Researcher: An arginine on one of the target's helices sits amid the starting nanobody's contacts. The target is an OmpR/PhoB-type domain-containing protein from Actinomycetes.

Target sequence: MRVRLLGALEVLDDDGAPVAVAGARVRALLAVLALQPGRLVPADRLVDALWEDGPPANAANALQTLVKRLRAALGRSGAVLWRDGGYVLGVERRRSTPTCSPH

Starting nanobody, numbered sequentially rather than by an antibody scheme: QVQLQESGGGLVQAGGSLRLSCAASGIAVDLWNVAWYRQTPGKQRERIAIIDIDGKISYVDSVKGRFTISRDDAKNTMYLQMNSLIPEDTAVYYCNLQDYDNSPEDQFWGRGTQVTVSS

In silico complex, binder last:
Amino acid sequence: MRVRLLGALEVLDDDGAPVAVAGARVRALLAVLALQPGRLVPADRLVDALWEDGPPANAANALQTLVKRLRAALGRSGAVLWRDGGYVLGVERRRSTPTCSPH
Amino acid sequence: QVQLQESGGGLVQAGGSLRLSCAASGIAVDLWNVAWYRQTPGKQRERIAIIDIDGKISYVDSVKGRFTISRDDAKNTMYLQMNSLIPEDTAVYYCNLQDYDNSPEDQFWGRGTQVTVSS
């Protein structure tokens, strides 16, 4: 699965076919996570990014709902992982060679 | 992309029943709040029934006890069973999927189906 941010958010499966991600806020969640692939984004930062005019009364449940929608759209619960206080867009486990790309 | 398609509307005599269906594609009905709205000419669209994402069901008083909202997750379809219909139920009925904060960008609407209840 590949996520591309070339002007517009594009999600492609392993065969290069488009993957639909319904909902503007769900797509925004994916975009925020995809800017730091493999890196944790704290839950409070995700809430701030996704609700600029103030979060809903139960922001933690609202974010969890968006994550469930994103996981379902991507077809893999492992695509978005809970880490200590935040979420990370899952990447394939590194092969034996460290990446030269910045993180 | 997201499509919602209503069916089951039509003309019915007072006291009769109809079952509306709304098939969804491109979106999973069990991950959103699912709702039915109706609109009569000259009035604002009114939410009459909702199943929230936690499964809690709510109705407006005017339909409570007569209408039943449900969904079939395997068919990705929601329903409105309408019993004991009265002429005041005449309206265009819309299915809706929404986030709980009602953001316009995260609401999805069907095209609507006419229900007409004759006296």

Modeller: That is target Arg69. All structures and binding effects here are predicted, not measured. Arg69 meets binder Leu31 and Trp32 in CDR1 and Asp99 in CDR3. Nearby, the binder's CDR3 reaches the target's Gly23 loop and the helix beginning with Ala24 and Arg25.

Researcher: How does Gly26Ser+Asp99Asn+Asp101Trp stack up against the starting design?

Modeller: Behind it in predicted binding. Binder Asp99 and Asp101 form salt bridges with target Arg69 and Arg25, while Gly26 in CDR1 only grazes target Ala22. The mutant has no reliable pose. Removing two negative charges opposite arginines is a plausible cause, but the three substitutions cannot be separated.

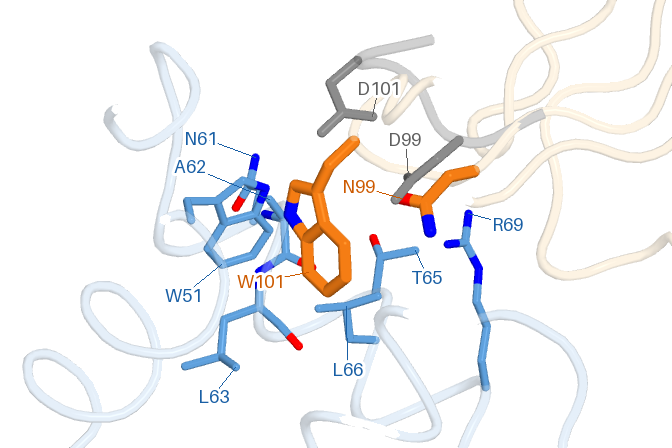
Asp101Trp and Asp99Asn overlaid on the earlier pose near target Trp51, Thr65 and Arg69, with old side chains gray, new ones orange and target residues blue. Here and below, any dashes link polar atoms that lie close in one sampled model; the text counts only contacts that most of the models share.

Researcher: Any binding penalty from Trp32Ser?

Modeller: Yes, a predicted penalty. The binder's tryptophan lies against target Gly23 and Arg69, and with serine the placement becomes uncertain. A small hydroxyl side chain probably cannot replace a broad ring spanning loop and helix.

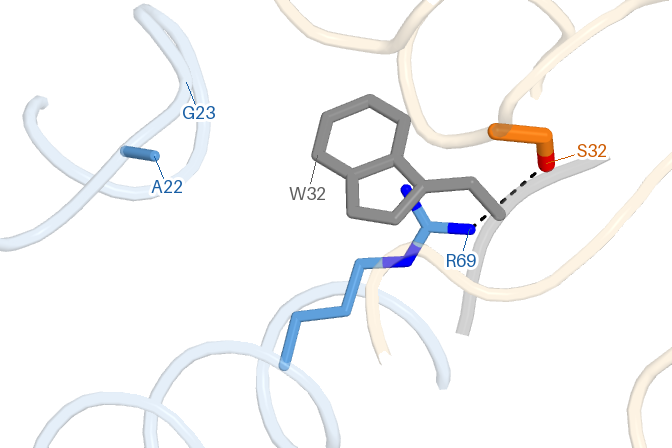
Trp32Ser beside target Ala22, Gly23 and Arg69.

Researcher: Where does Ile53Tyr land relative to the running best?

Modeller: Below it, as modelled. Binder Ile53 in CDR2 rests on target Thr65, whereas the tyrosine mutant finds no dependable pose. The longer, rigid ring may fit poorly against that helix.

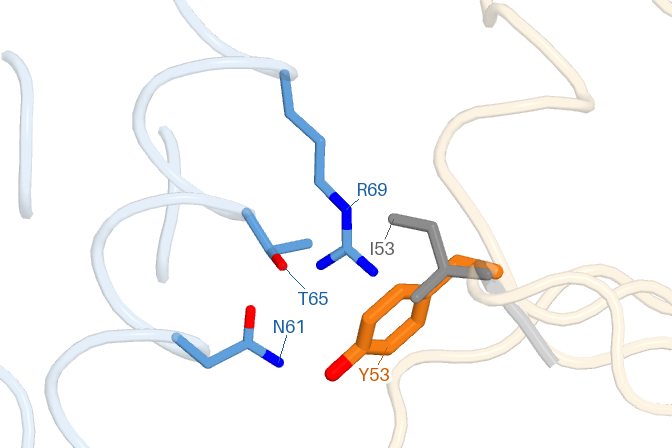
Ile53Tyr with target Asn61, Thr65 and Arg69.

Researcher: Briefly: Asp54Lys+Ser58Asn+Ser103Val and binding?

Modeller: Predicted binding improves, making this the running best. Binder positions 54 and 58 in CDR2 have no lasting target contact before or after, and 103 in CDR3 just brushes target Arg25 either way. Elsewhere, binder Tyr100 gains a hydrogen bond to target Trp51, while binder Asp106 loses one to the Arg25 backbone. CDR3 may settle differently, but no single substitution can take the credit.

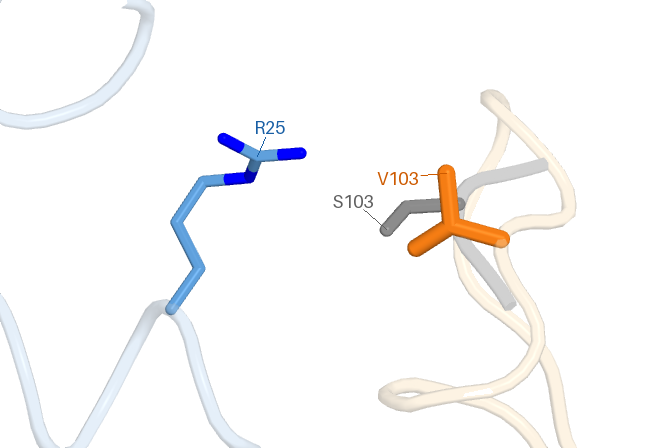
Ser103Val near target Arg25.

Researcher: Does binding survive Ala28Pro intact?

Modeller: Yes, it is predicted to stay about the same. Neither residue at this CDR1 position holds a target contact. Binder Val2 loses its packing against target Ala22, apparently at little cost. The running best keeps alanine.

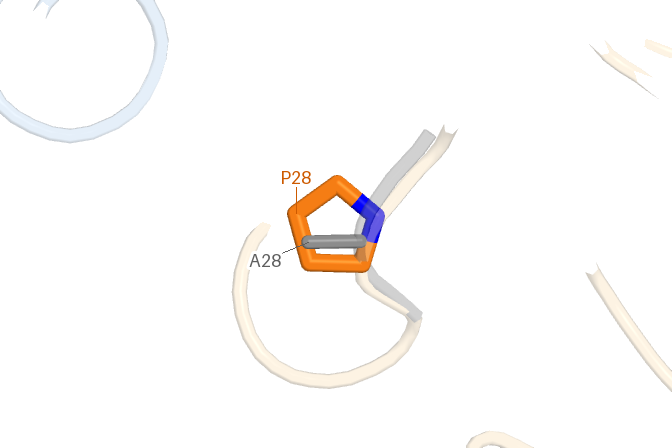
Ala28Pro, with no target residue close enough to draw.

Researcher: How does Phe108Arg compare with the running best?

Modeller: Far behind it in the predictions. Binder Phe108 in CDR3 covers target Ala22, and the arginine mutant cannot be placed with confidence. It likely suffers both from losing a nonpolar surface and from bringing positive charge to an arginine-rich site.

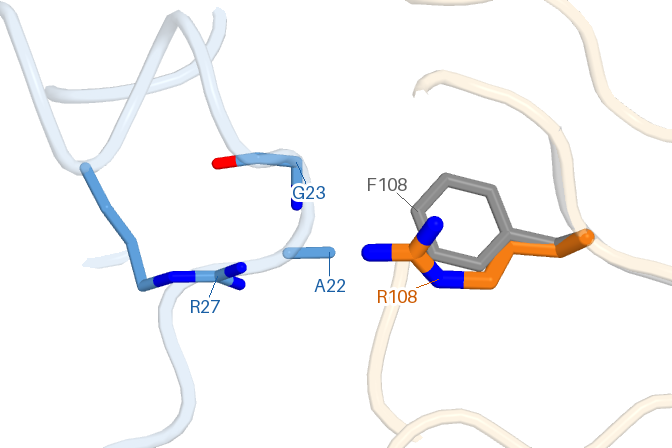
Phe108Arg overlaid on the earlier pose beside target Ala22, Gly23 and Arg27.

Researcher: Any binding penalty from Asp99Glu?

Modeller: Yes, one is predicted. The binder's aspartate pairs with target Arg69, yet glutamate yields no trustworthy pose despite keeping the charge. Its extra methylene may misplace the carboxylate, so reach seems to matter here.

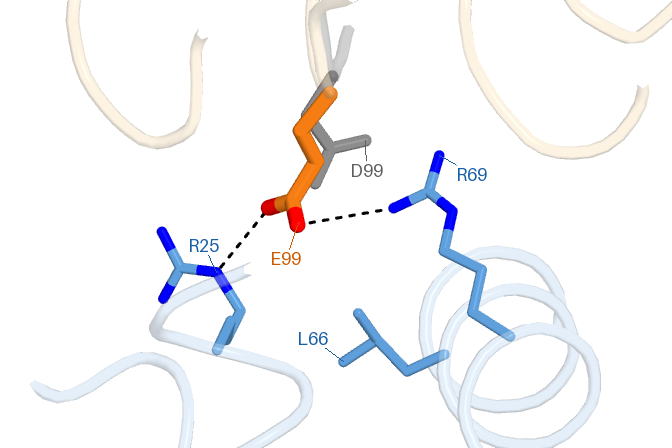
Asp99Glu among target Arg25, Leu66 and Arg69.

Researcher: Where does Val34Ala land?

Modeller: Above the running best in computed binding, so it is carried forward. This CDR1 position has no steady target contact as valine or alanine, so contacts don't explain the gain. A smaller side chain might let neighbouring binder residues settle better.

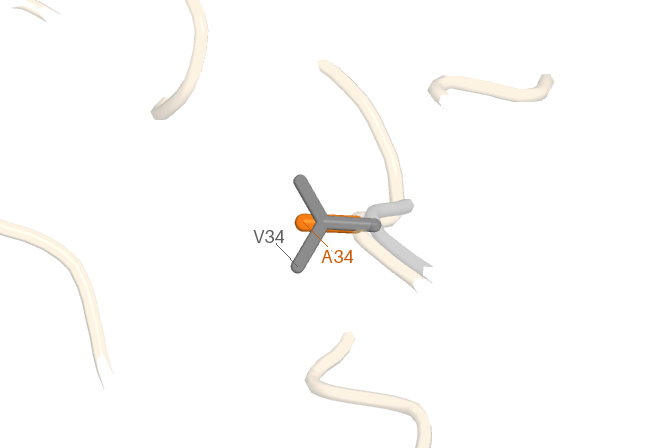
Val34Ala, with no target residue within drawing range.

Researcher: Briefly: Asp106His and binding?

Modeller: It severely impairs predicted binding. Binder Asp106 sits against target Gly23 and hydrogen bonds to the backbone of Ala24; histidine leaves the pose unresolved. A helix's first turn exposes backbone NH groups that suit a small negative side chain, and a bulkier, mostly neutral ring probably serves them poorly.

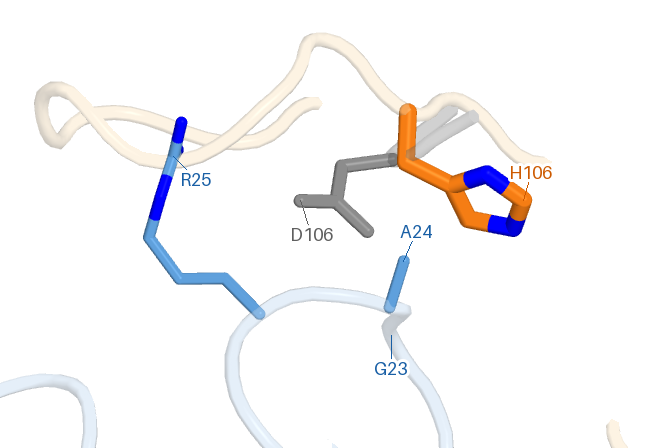
Asp106His overlaid on the earlier pose at target Gly23, Ala24 and Arg25.

Researcher: Does binding survive Tyr100Asn intact?

Modeller: Yes, essentially intact as modelled. Binder Tyr100 hydrogen bonds to target Trp51 and leans on Pro56, while asparagine keeps neither contact. Those interactions seem to add little overall. The running best retains tyrosine.

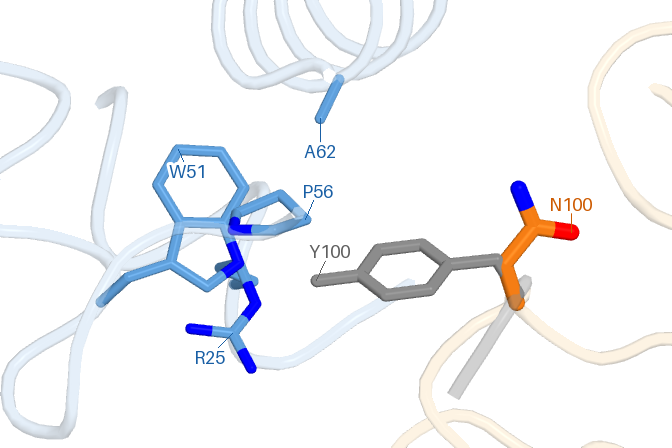
Tyr100Asn with target Arg25, Trp51, Pro56 and Ala62.

Researcher: How does Gln98Glu+Glu105Ser+Gln107Glu stack up?

Modeller: Behind the running best in predicted binding. Of these CDR3 residues, only Glu105 touches the target, lightly at Ala24, and none of the replacements makes a stable contact. Binder Tyr100 also leaves target Pro56, and binder Asp101 loses its salt bridge to Arg25. The loop may shift, though which substitution is responsible is unclear. Extra negative charge evidently isn't enough by itself.

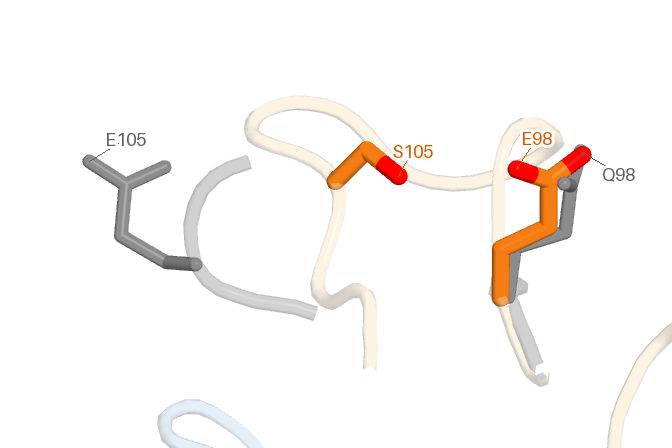
Glu105Ser and Gln98Glu, with the old binder overlaid on the new pose and no target residue near enough to draw.

Researcher: Any binding penalty from Asp106Gly?

Modeller: Yes, a large predicted one. In place of the aspartate's contacts with target Gly23 and Ala24, there is no credible pose. Glycine has no bulk, so crowding alone cannot account for both this and histidine. The missing carboxylate is the likelier common cause.

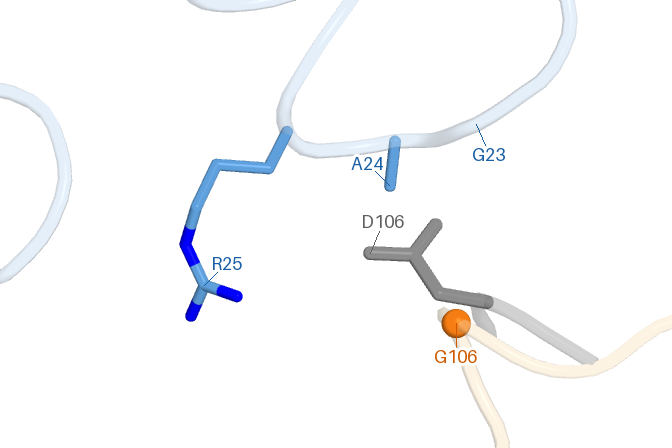
Asp106Gly at target Gly23, Ala24 and Arg25.

Researcher: Where does Tyr100Arg land?

Modeller: On par in the predictions, and the running best stands. Arginine gives up the tyrosine's contacts with target Trp51 and Pro56. Binder Asn102 now meets Ala62 and makes a backbone hydrogen bond to Trp51, and binder Asp99 gains packing against Arg69. Meanwhile, binder Trp32 loses Gly23 and binder Asp101 loses its Arg25 salt bridge. These changes may offset one another; as with asparagine, position 100 looks tolerant.

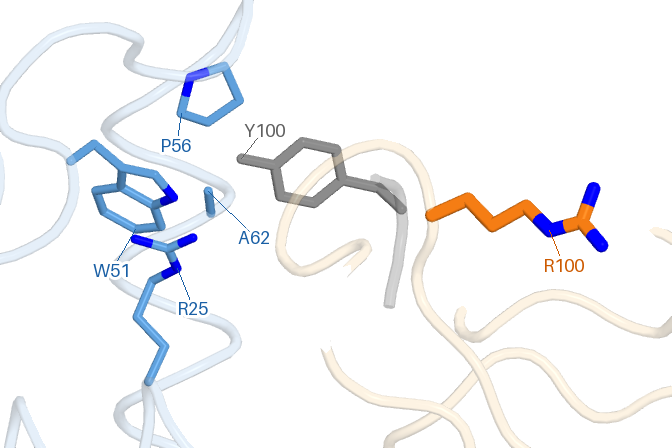
Tyr100Arg with target Arg25, Trp51, Pro56 and Ala62.

Researcher: Briefly: Leu31Gln and binding?

Modeller: Predicted binding drops sharply. Binder Leu31 nestles against target Lys68 and Arg69, with a backbone hydrogen bond to the latter. The glutamine mutant has no convincing pose. Lysine and arginine have nonpolar stems beneath their charged tips, which probably suit leucine better than a polar amide.

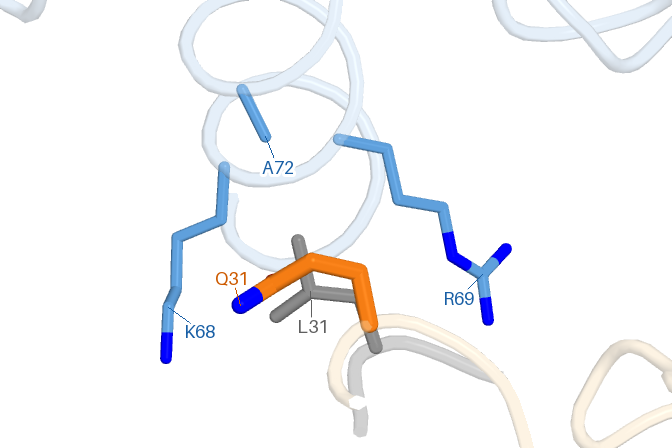
Leu31Gln against target Lys68, Arg69 and Ala72.

Researcher: Does binding survive Asn102Gly intact?

Modeller: Yes, and it is predicted to improve, giving a new running best. Neither residue has a persistent target contact, but their CDR3 neighbours gain some. Binder Asp99 adds a salt bridge to target Arg25, binder Glu105 packs against Ala24, and binder Asp106 regains its hydrogen bond to the Arg25 backbone. Glycine's backbone freedom may let the loop fit more closely.

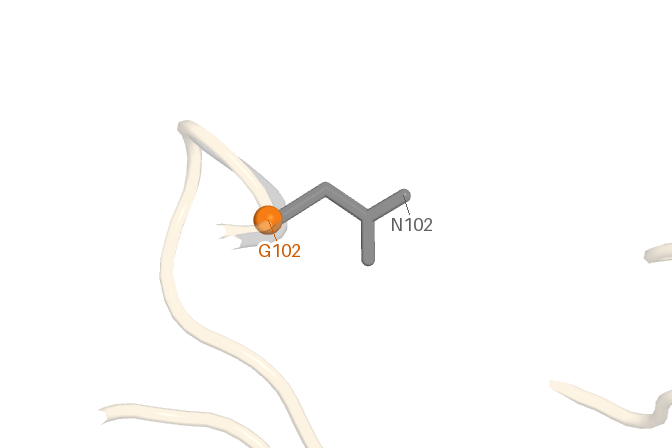
Asn102Gly, with no target residue close enough to show.

Researcher: How does Asp106Glu stack up against the running best?

Modeller: Behind it, as computed. Glutamate still contacts target Gly23 and Ala24 and bonds to the Ala24 backbone, but loses the bond to the Arg25 backbone. Binder Glu105 gains a salt bridge to Arg25, while binder Asp99 loses both of its own and binder Ile53 leaves Thr65. The carboxylate seems to preserve a pose where histidine and glycine do not, but the added length may displace the binder.

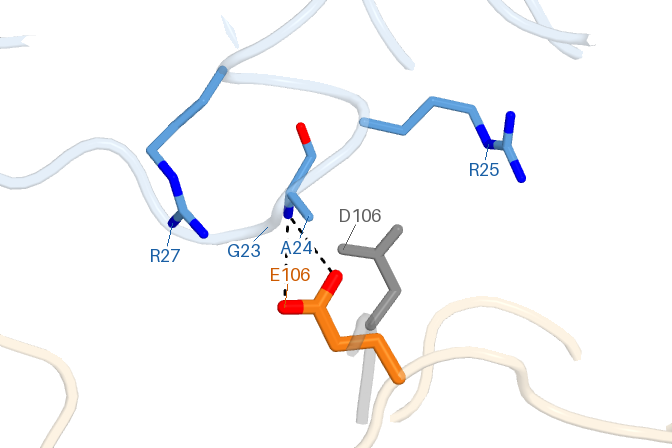
Asp106Glu beside target Gly23, Ala24, Arg25 and Arg27.

Researcher: Which design is best overall?

Modeller: The one carrying Val34Ala+Asp54Lys+Ser58Asn+Asn102Gly+Ser103Val. Its predicted binding is far better than the start's, and its interface is modelled with confidence.

Final sequence: QVQLQESGGGLVQAGGSLRLSCAASGIAVDLWNAAWYRQTPGKQRERIAIIDIKGKINYVDSVKGRFTISRDDAKNTMYLQMNSLIPEDTAVYYCNLQDYDGVPEDQFWGRGTQVTVSS

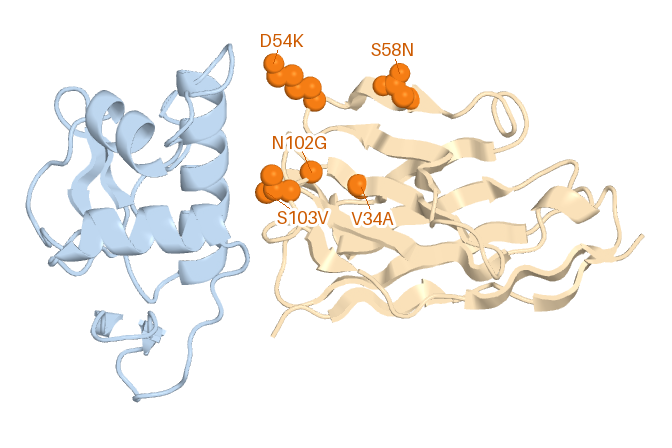
The final complex, with the target pale blue, the binder pale orange and side chains that differ from the start as orange spheres.

Researcher: What does this target want from a binder?

Modeller: The predictions favor precisely placed aspartates flanked by nonpolar packing. Binder Asp106 meets the backbone of target Ala24 and Arg25, and binder Asp99 bridges Arg25 and Arg69; even glutamate does worse at either position. Binder Asp101 also pairs with Arg25, though its own contribution is not isolated.

Around them, the predictions favor binder Leu31 against target Lys68 and Arg69, aromatic Trp32 over Gly23, Val26 and Arg69, compact Ile53 on Thr65, and Phe108 on Ala22. They argue against polar replacements at 31, 32 or 108, tyrosine at 53, and above all losing the carboxylate at 106. Binder position 100 tolerates varied side chains. The predicted gains come from positions with little or no direct contact, including small residues at 34 and 102, with the main contacting side chains left in place.